The target is a lipocalin-like domain-containing protein from Opitutaceae.

Target sequence: MNEFGRQLQGTWALVRAELGGQPMPPEAAARVEIQFDAQGGYCVRFAGEITDAGRFTLTACAEGCDSPLQIALWGEIGTNTQRKLPGIVQLRGDRLRLCLALEGDAAPSEFSSKAGTAHYLVTYRRGTH

Starting binder sequence: MEEEEEEELSFLSEEELEELLKVARWLLEIARSSGGRLTRALKIFYDEFVLRYFGPALERAEEYLRERLSEEEYRELERIIEELARQ

A model of the two together, with the target as the first chain:
């Protein structure tokens, strides 16, 4: 597990999200958490109940490249069972940004969600444990 | 059993039902702005936010949505769900 993977570990509370340019209602966003563990597992909870869980992988871009770090979620339990969700990820202080393509095989190239795309842009804040 | 059904219905607060309505409209707005092309993405959030969260009281949740969404909105939601079932 590299340094970025260690910094990912723990529980992250959703602050805001949008899909296809449409902001998620704040009340629903407040119920969402994601957890990453040291064994390469991820777990998404809505109001405390697991809705999606599996494995994640990180792929760094080549040395000297400014492209965002790539992350893929490999679903094992819940809605994304047997699916790969490609994405990009970044950490800035206690904020984590994740942009996933919910359809297709290509990771998003930027942290945005444009109308007509299946790009899910989410910002998390680090939780307490 | 009848007591559990009453408790589930009484446990759905107006705030939770209003949240459900906002989520349904959020999904409808995504579908409208995409021309319905994001059906898999929409199913993910419908399954996660509507079915899993309101699963024990799904009939009540569906009744609430039918009461508050316009006929057009509800038919569009049904169409999205039906399209996903074909995949």
């Amino acid at each position: 597990m590299n340094e970025f993977g260690r910094q990912l570990q723990g529980t992250w509370a959703l602050v805001r999200a949008e899909l296809g340019g449409q902001p998620m209602p704040p009340e629903a966003a407040a119920r969402v958490e994601i957890q990453f563990d040291a064994q390469g597992g991820y777990c998404v909870r809505f109001a405390g109940e697991i809705t999606d869980a599996g494995r994640f992988t990180l792929t760094a871009c080549a040395e000297g490249c400014d492209s965002p770090l790539q992350i893929a979620l490999w679903g094992e339990i819940g809605t994304n069972t047997q699916r790969k969700l490609p994405g990009i990820v970044q950490l800035r202080g206690d904020r984590l940004r994740l942009c996933l393509a919910l359809e297709g095989d290509a990771a998003p190239s930027e942290f945005s969600s444009k109308a007509g795309t299946a790009h899910y842009l989410v910002t998390y804040r680090r939780g307490t444990h | 059993m009848e007591e559990e059904e009453e408790e589930e219905l009484s446990f759905l607060s107006e705030e939770e039902l209003e949240e459900l309505l906002k989520v349904a409209r959020w999904l409808l707005e995504i579908a409208r702005s995409s021309g319905g092309r994001l059906t898999r993405a929409l199913k993910i959030f419908y399954d996660e936010f509507v079915l899993r969260y309101f699963g024990p009281a799904l009939e009540r949740a569906e009744e609430y949505l039918r009461e508050r969404l316009s006929e057009e909105e509800y038919r569009e939601l049904e169409r999205i769900i039906e399209e996903l079932a074909r995949q």

All structures and binding effects described here were predicted by computation, and none was measured in a laboratory.

## Candidate 1: E19V/V23L

Both substitutions lay in the binder's first helix. E19 had rested against target E27 and R31, forming a salt bridge with the latter, while V23 only grazed target P25 and A28.

The modelled interface improved, and this candidate became the template, the design on which further substitutions were made. V19 packed against target A28 and R31, and L23 reached A28. Binder E15 took over the salt bridge to R31, although binder Y53 lost its hydrogen bond to that arginine. The pair probably added nonpolar packing while keeping R31 paired with an acid.

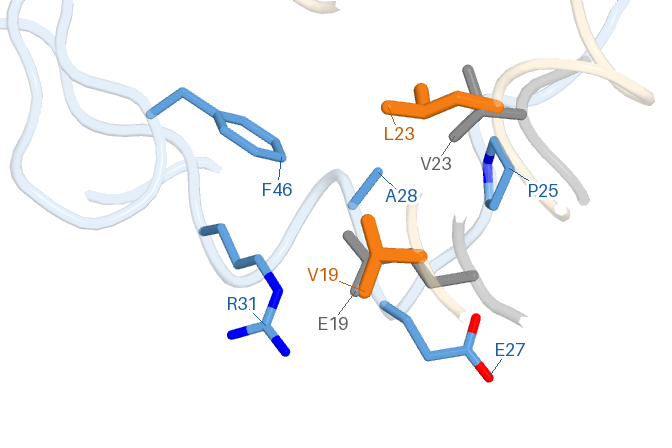
E19V/V23L near target P25, E27, A28 and R31, with old side chains in gray, new ones in orange and target residues in blue. Dashes in these pictures mark polar contacts in a single prediction; some don't hold up in repeat predictions, and the text doesn't count them.

## Candidate 2: G55R

Binder G55, in the second helix, had no steady contact with the target.

Replacing it with arginine was predicted to impair binding, and the template was kept. R55 found no steady partner either, so the contacts did not explain the result.

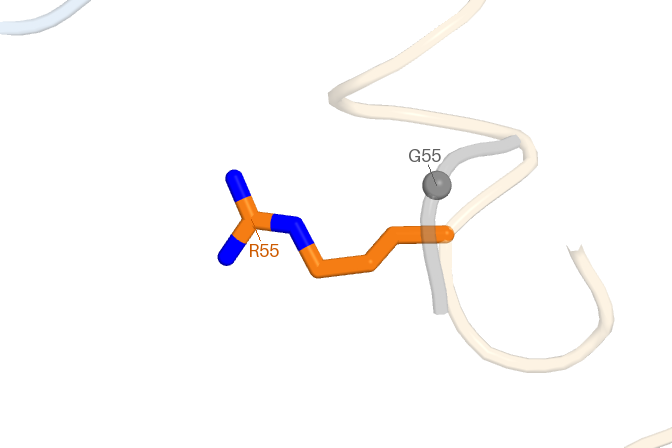
G55R, with no target residue near enough to be drawn.

## Candidate 3: S33A/E48A

In the binder's first helix, S33 brushed target Q22. In the second, E48 lay against target T51 and D52, close to the aspartate's like charge.

Predicted binding was essentially unchanged, and neither substitution was retained. A33 still only brushed Q22, and A48 packed against target T51 and T79. Relief of the charge repulsion may have been offset by the loss of a hydrogen bond between binder D47 and target T79.

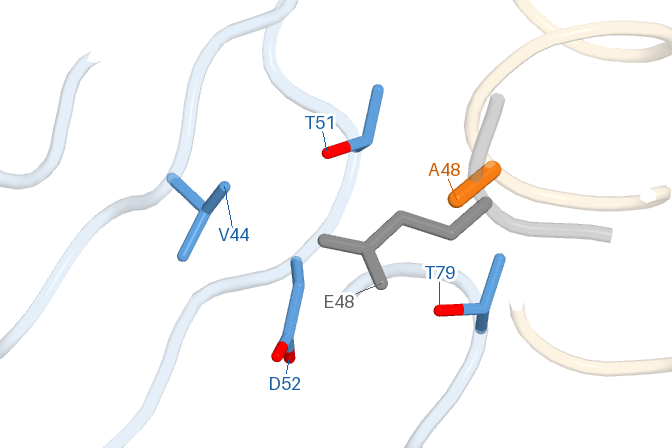
E48A beside target T51, D52 and T79.

## Candidate 4: E48V/R52Y

These positions were a turn apart on the binder's second helix. E48 touched target T51 and D52, and R52 also leaned on T51.

This candidate was expected to be a weaker binder and was set aside. V48 contacted target F46 and T51, and Y52 lay against target F46 and A47, while binder F49 lost target V32. The new nonpolar side chains may have gathered around F46 at the expense of existing packing.

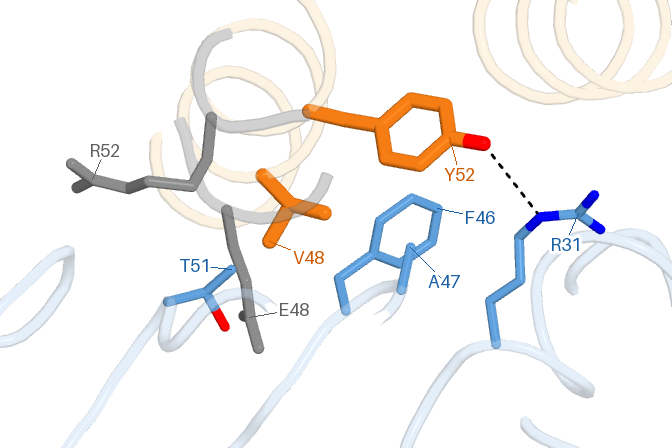
E48V/R52Y near target F46, A47 and T51, with the old binder superimposed on the new pose.

## Candidate 5: I30L

Binder I30, in the first helix, packed against target L19 and Q22.

Leucine made no appreciable difference to predicted binding, so isoleucine stayed. L30 touched the same residues, though binder L38 lost contact with target T117. The site appeared to accept either branching pattern in a nonpolar side chain of this size.

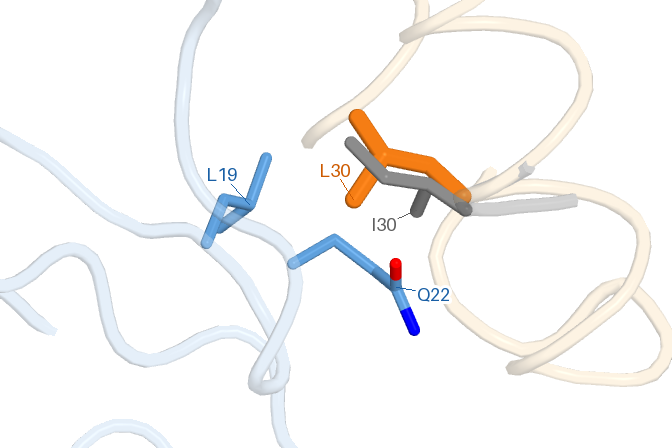
I30L next to target L19 and Q22.

## Candidate 6: A41I/D47E

On the binder's second helix, A41 sat against target L19 and L102, with its backbone hydrogen-bonded to target E103. D47 made a hydrogen bond to target T79.

The modelled interface deteriorated, and the pair was dropped. I41 touched target L102, E103 and A118 but not L19, and the backbones of binder residues 40 and 41 both lost their hydrogen bonds to E103. E47 scarcely reached T79. Isoleucine may have held the helix too far from the target, although the lost bond at position 47 could also have contributed.

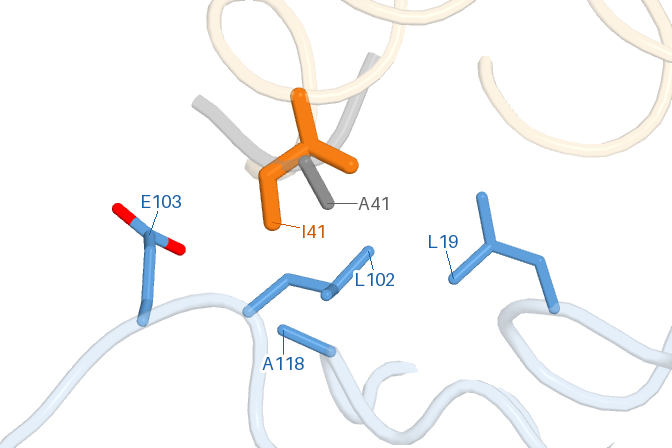
A41I among target L19, L102, E103 and A118.

## Candidate 7: W26Q/R37Y

Binder W26, in the first helix, covered target L19 and the loop from Q22 to P25, hydrogen-bonding to the backbone of Q22 and P23. R37, in the binder loop between the first two helices, made only glancing contact with target E103.

The pair was predicted to diminish binding greatly and was not kept. No reliable binding pose emerged, so new contacts could not be assigned. Losing the broad indole ring was the likelier cause, given how little R37 had touched.

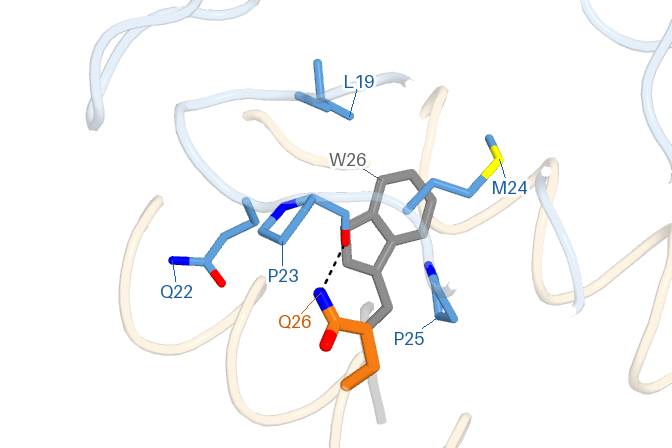
W26Q with target L19 and the Q22 to P25 loop.

## Candidate 8: F45M

Binder F45, in the second helix, occupied a hydrophobic patch formed by target L19, L102 and Y120.

Methionine was predicted to boost binding, and F45M entered the template. M45 kept the same partners. Elsewhere, binder V19 gained target E27 and binder L38 gained target G116, while binder W26 left target L19. A flexible side chain probably fitted the patch more easily than a rigid ring, letting the binder settle a little differently.

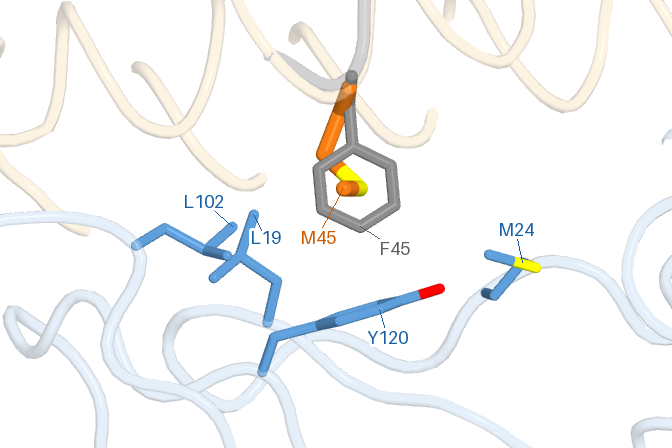
F45M among target L19, M24, L102 and Y120.

## Candidate 9: W26V/D47E

In the new template, binder W26 still lay along target Q22 to P25 and hydrogen-bonded to that loop's backbone. Binder D47 rested on target T79.

The result was expected to be a much weaker binder, and the template stood. V26 barely reached target Q22, P23 and M24, and E47 had no steady contact. Along the first helix, the salt bridge from binder E15 to target R31 also disappeared. Valine has neither tryptophan's surface nor its side-chain hydrogen bond donor, which probably loosened this helix, though D47E may have shared the blame.

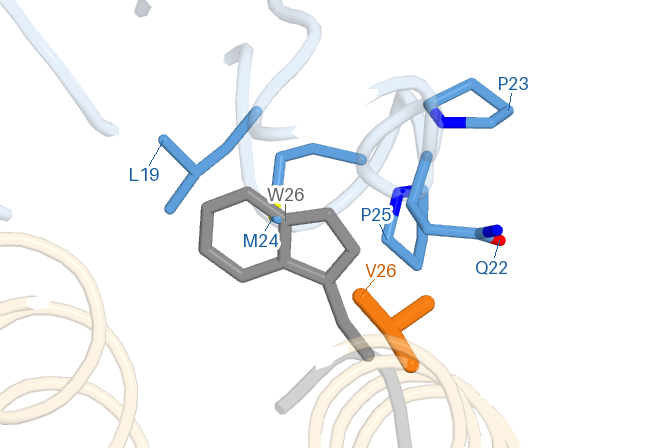
W26V beside target Q22, P23, M24 and P25.

## Candidate 10: E15D/W26I

Both substitutions fell in the binder's first helix, where E15 formed the salt bridge to target R31 and W26 lay on the target's Q22 to P25 loop.

Predicted binding fell sharply, and both were discarded. The complex could not be modelled with confidence. Isoleucine is hydrophobic but cannot reproduce the indole's flat face or hydrogen bonding, and the shorter aspartate may have struggled to reach R31.

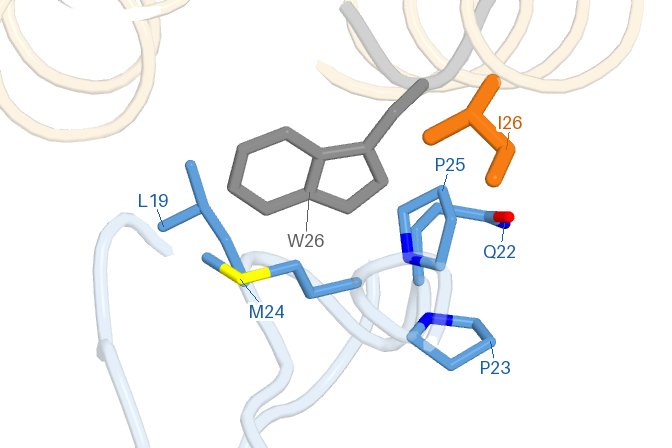
W26I with target L19 and Q22 to P25.

## Candidate 11: L38H

L38, in the binder's connecting loop, packed against target G116, T117 and A118.

With histidine there, the modelled interface was about as good as before, and the template was unchanged. H38 kept those contacts and added hydrogen bonds to target E103 and the backbone of target G116. Such bonds may only have repaid the cost of taking polar groups out of water.

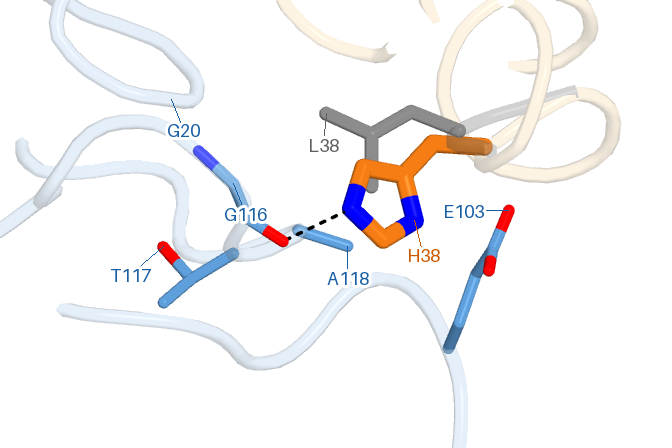
L38H near target E103, G116, T117 and A118.

## Candidate 12: A41I/R52N

Binder A41 nestled against target L19, L102 and E103, with its backbone bond to E103. Binder R52 packed on target T51 and I77 and hydrogen-bonded to the backbone of T51.

Together the substitutions were predicted to impair binding, and neither was carried forward. I41 retained only L102 and lost the backbone bond, while N52 just skimmed target T51 and T79. As in candidate 6, crowding at position 41 was plausible, but asparagine's shorter reach offered another explanation.

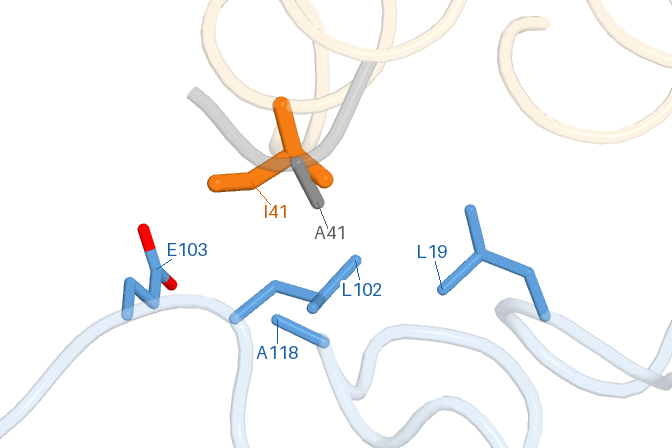
A41I in the site bordered by target L19, L102, E103 and A118.

## Candidate 13: E29S/L38T

Binder E29, in the first helix, lay against target Q22. Binder L38 rested on target G116, T117 and A118.

This pair was predicted to improve binding and joined the template. S29 hydrogen-bonded to Q22, whereas T38 had no steady target contact. Binder S33 now packed against Q22 and binder A41 reached A118, although binder E48 and R52 lost some contact with target T51. The smaller side chains may have allowed a closer approach, but their separate contributions were unresolved.

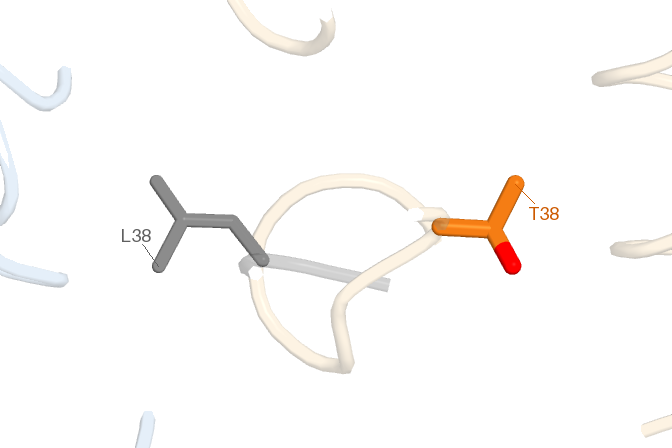
L38T, with the old binder overlaid on the new pose and no target residue close enough to draw.

## Candidate 14: L23V/E48Y

Binder L23 packed against target P25 and A28. Binder E48 remained near the like-charged target D52 and now hydrogen-bonded to target N80.

The modelled interface deteriorated, so the template was retained. Y48 hydrogen-bonded to D52 and packed on target T51 and T79, but gave up the bond to N80. V23 hardly touched P25 and A28, and binder A41 and F54 lost target A118 and F46, respectively. The lost packing may have outweighed any benefit from removing the charge repulsion.

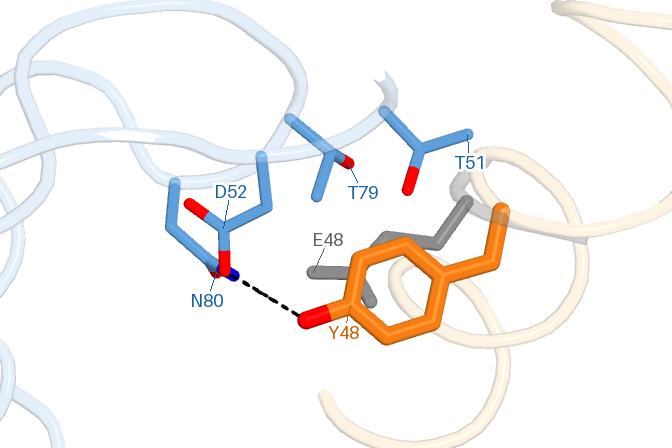
E48Y among target T51, D52, T79 and N80.

## Candidate 15: R40Q

Binder R40, early in the second helix, lay against target E103 and the like-charged R83. Its backbone hydrogen-bonded to E103.

Glutamine left predicted binding about level and was not adopted. Q40 preserved the backbone bond, added a hydrogen bond to the backbone of target L102, and no longer touched R83. The main chain may have mattered more here than the side chain's charge.

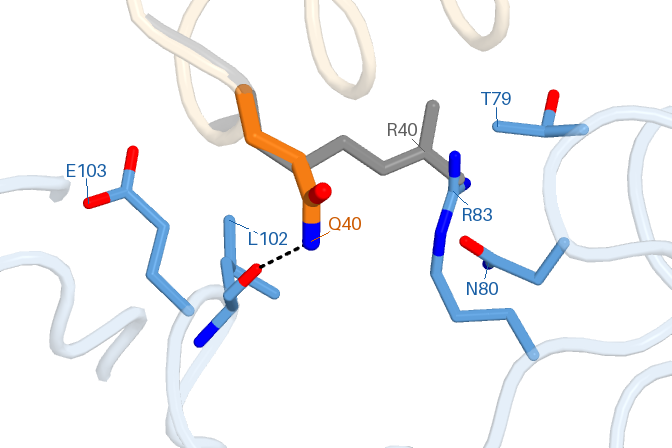
R40Q near target R83, L102 and E103.

## Candidate 16: A41V/M45W

These binder residues were neighbors on one face of the second helix. A41 touched target L19, L102, E103 and A118, and M45 touched target L19 and Y120.

Enlarging both was predicted to impair binding severely, and the candidate was abandoned. V41 kept L19 and L102, and W45 kept only Y120. The backbone bonds from binder residues 40 and 41 to E103 vanished, and binder I44 lost L102. The added bulk probably propped the helix away from the target.

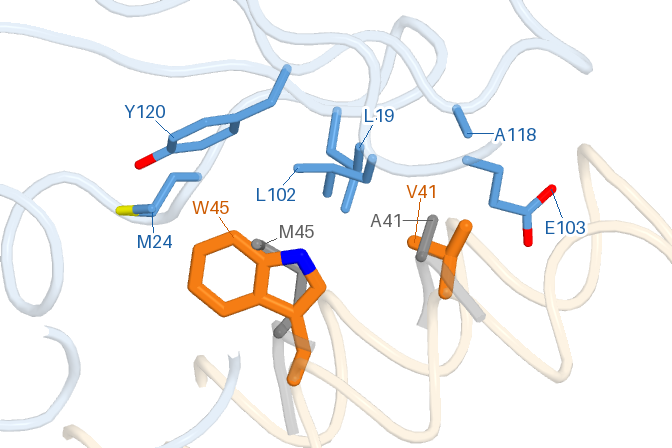
A41V/M45W with target L19, L102, E103, A118 and Y120.

## Candidate 17: V19F/L23I

On the binder's first helix, V19 packed against target E27, A28 and R31, and L23 against target P25 and A28.

A far weaker binder was expected from this pair, and it was not taken further. F19 kept valine's partners and also reached target F46, but I23 only grazed P25, and binder E15 lost its salt bridge to R31. The large ring may have disturbed that pairing, while isoleucine, branched near the backbone like valine, seemed to lack leucine's reach.

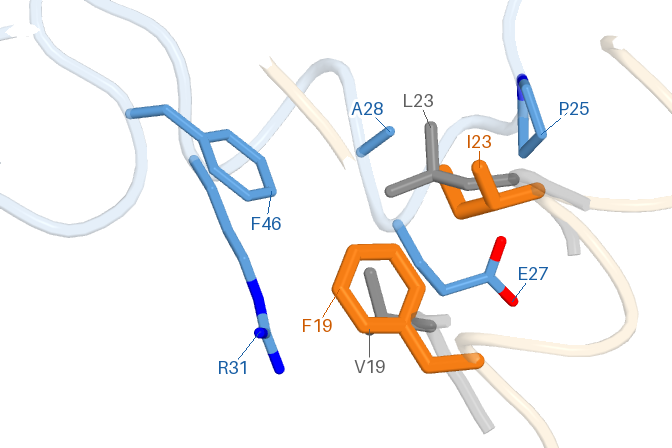
V19F/L23I near target P25, E27, A28, R31 and F46.

## Candidate 18: W26H/I30Q

Binder W26 spanned target Q22 to P25, with its hydrogen bonds to the loop's backbone. One turn along, binder I30 packed against target L19 and Q22.

The modelled interface deteriorated badly, and the template stayed as it was. No dependable pose was found. Histidine is aromatic and can donate a hydrogen bond, but its smaller ring probably covered too little of the loop, and glutamine may have been too polar for target L19.

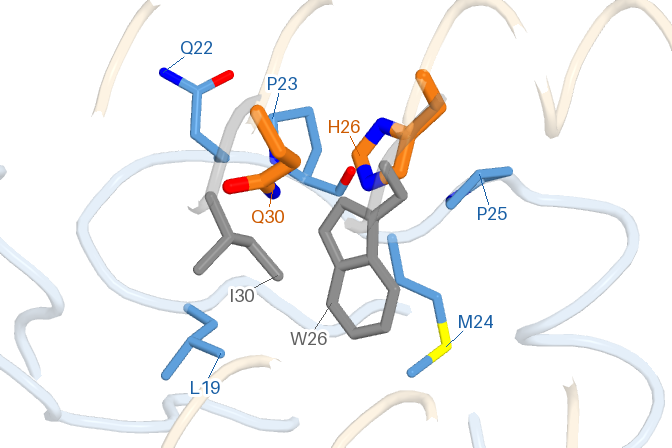
W26H/I30Q beside target L19 and the Q22 to P25 loop.

## The final design and the target's preferences

Candidate 13 was the best design overall. It carried E19V/V23L/E29S/L38T/F45M, had a confidently modelled interface, and was expected to be a much stronger binder than the starting design.

Final sequence: MEEEEEEELSFLSEEELEVLLKLARWLLSIARSSGGRTTRALKIMYDEFVLRYFGPALERAEEYLRERLSEEEYRELERIIEELARQ

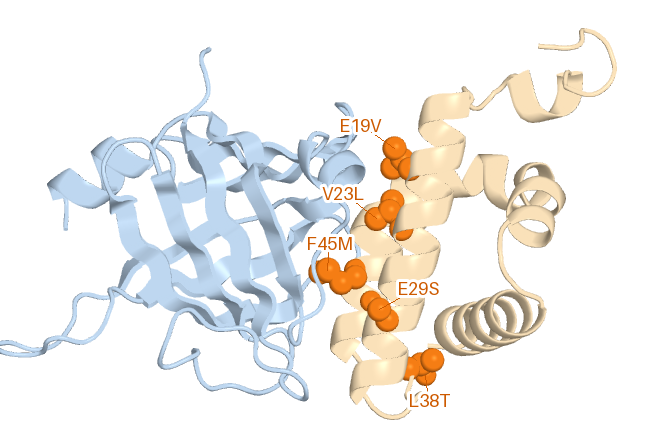
The final complex, with the target in pale blue, the binder in pale orange and side chains that differ from the start as orange spheres.

On the binder's first helix, the predictions favored tryptophan at 26, covering the target's Q22 to P25 loop and hydrogen-bonding to its backbone. Every candidate that replaced it fared far worse, although each carried a second substitution. They also favored valine at 19 with leucine at 23 around target A28, glutamate at 15 opposite target R31, and isoleucine or leucine at 30 against target L19. Serine at 29, bonded to target Q22, was favored together with threonine at 38.

On the second helix, the predictions favored a close fit to target L19, L102 and Y120: small alanine at 41, flexible methionine at 45, and backbone hydrogen bonds from 40 and 41 to target E103. Binder I44 on target L102, and binder F49, Y53 and F54 around target F46, completed the modelled nonpolar surface, though they were never varied.

The predictions argued against added bulk at binder positions 19, 41 and 45, against arginine at 55, and against the combinations that shortened L23 or replaced D47 or R52. Extra hydrogen bonds at 38 or 40, or removal of the like charges at 40 and 48, brought no predicted gain in the candidates tried.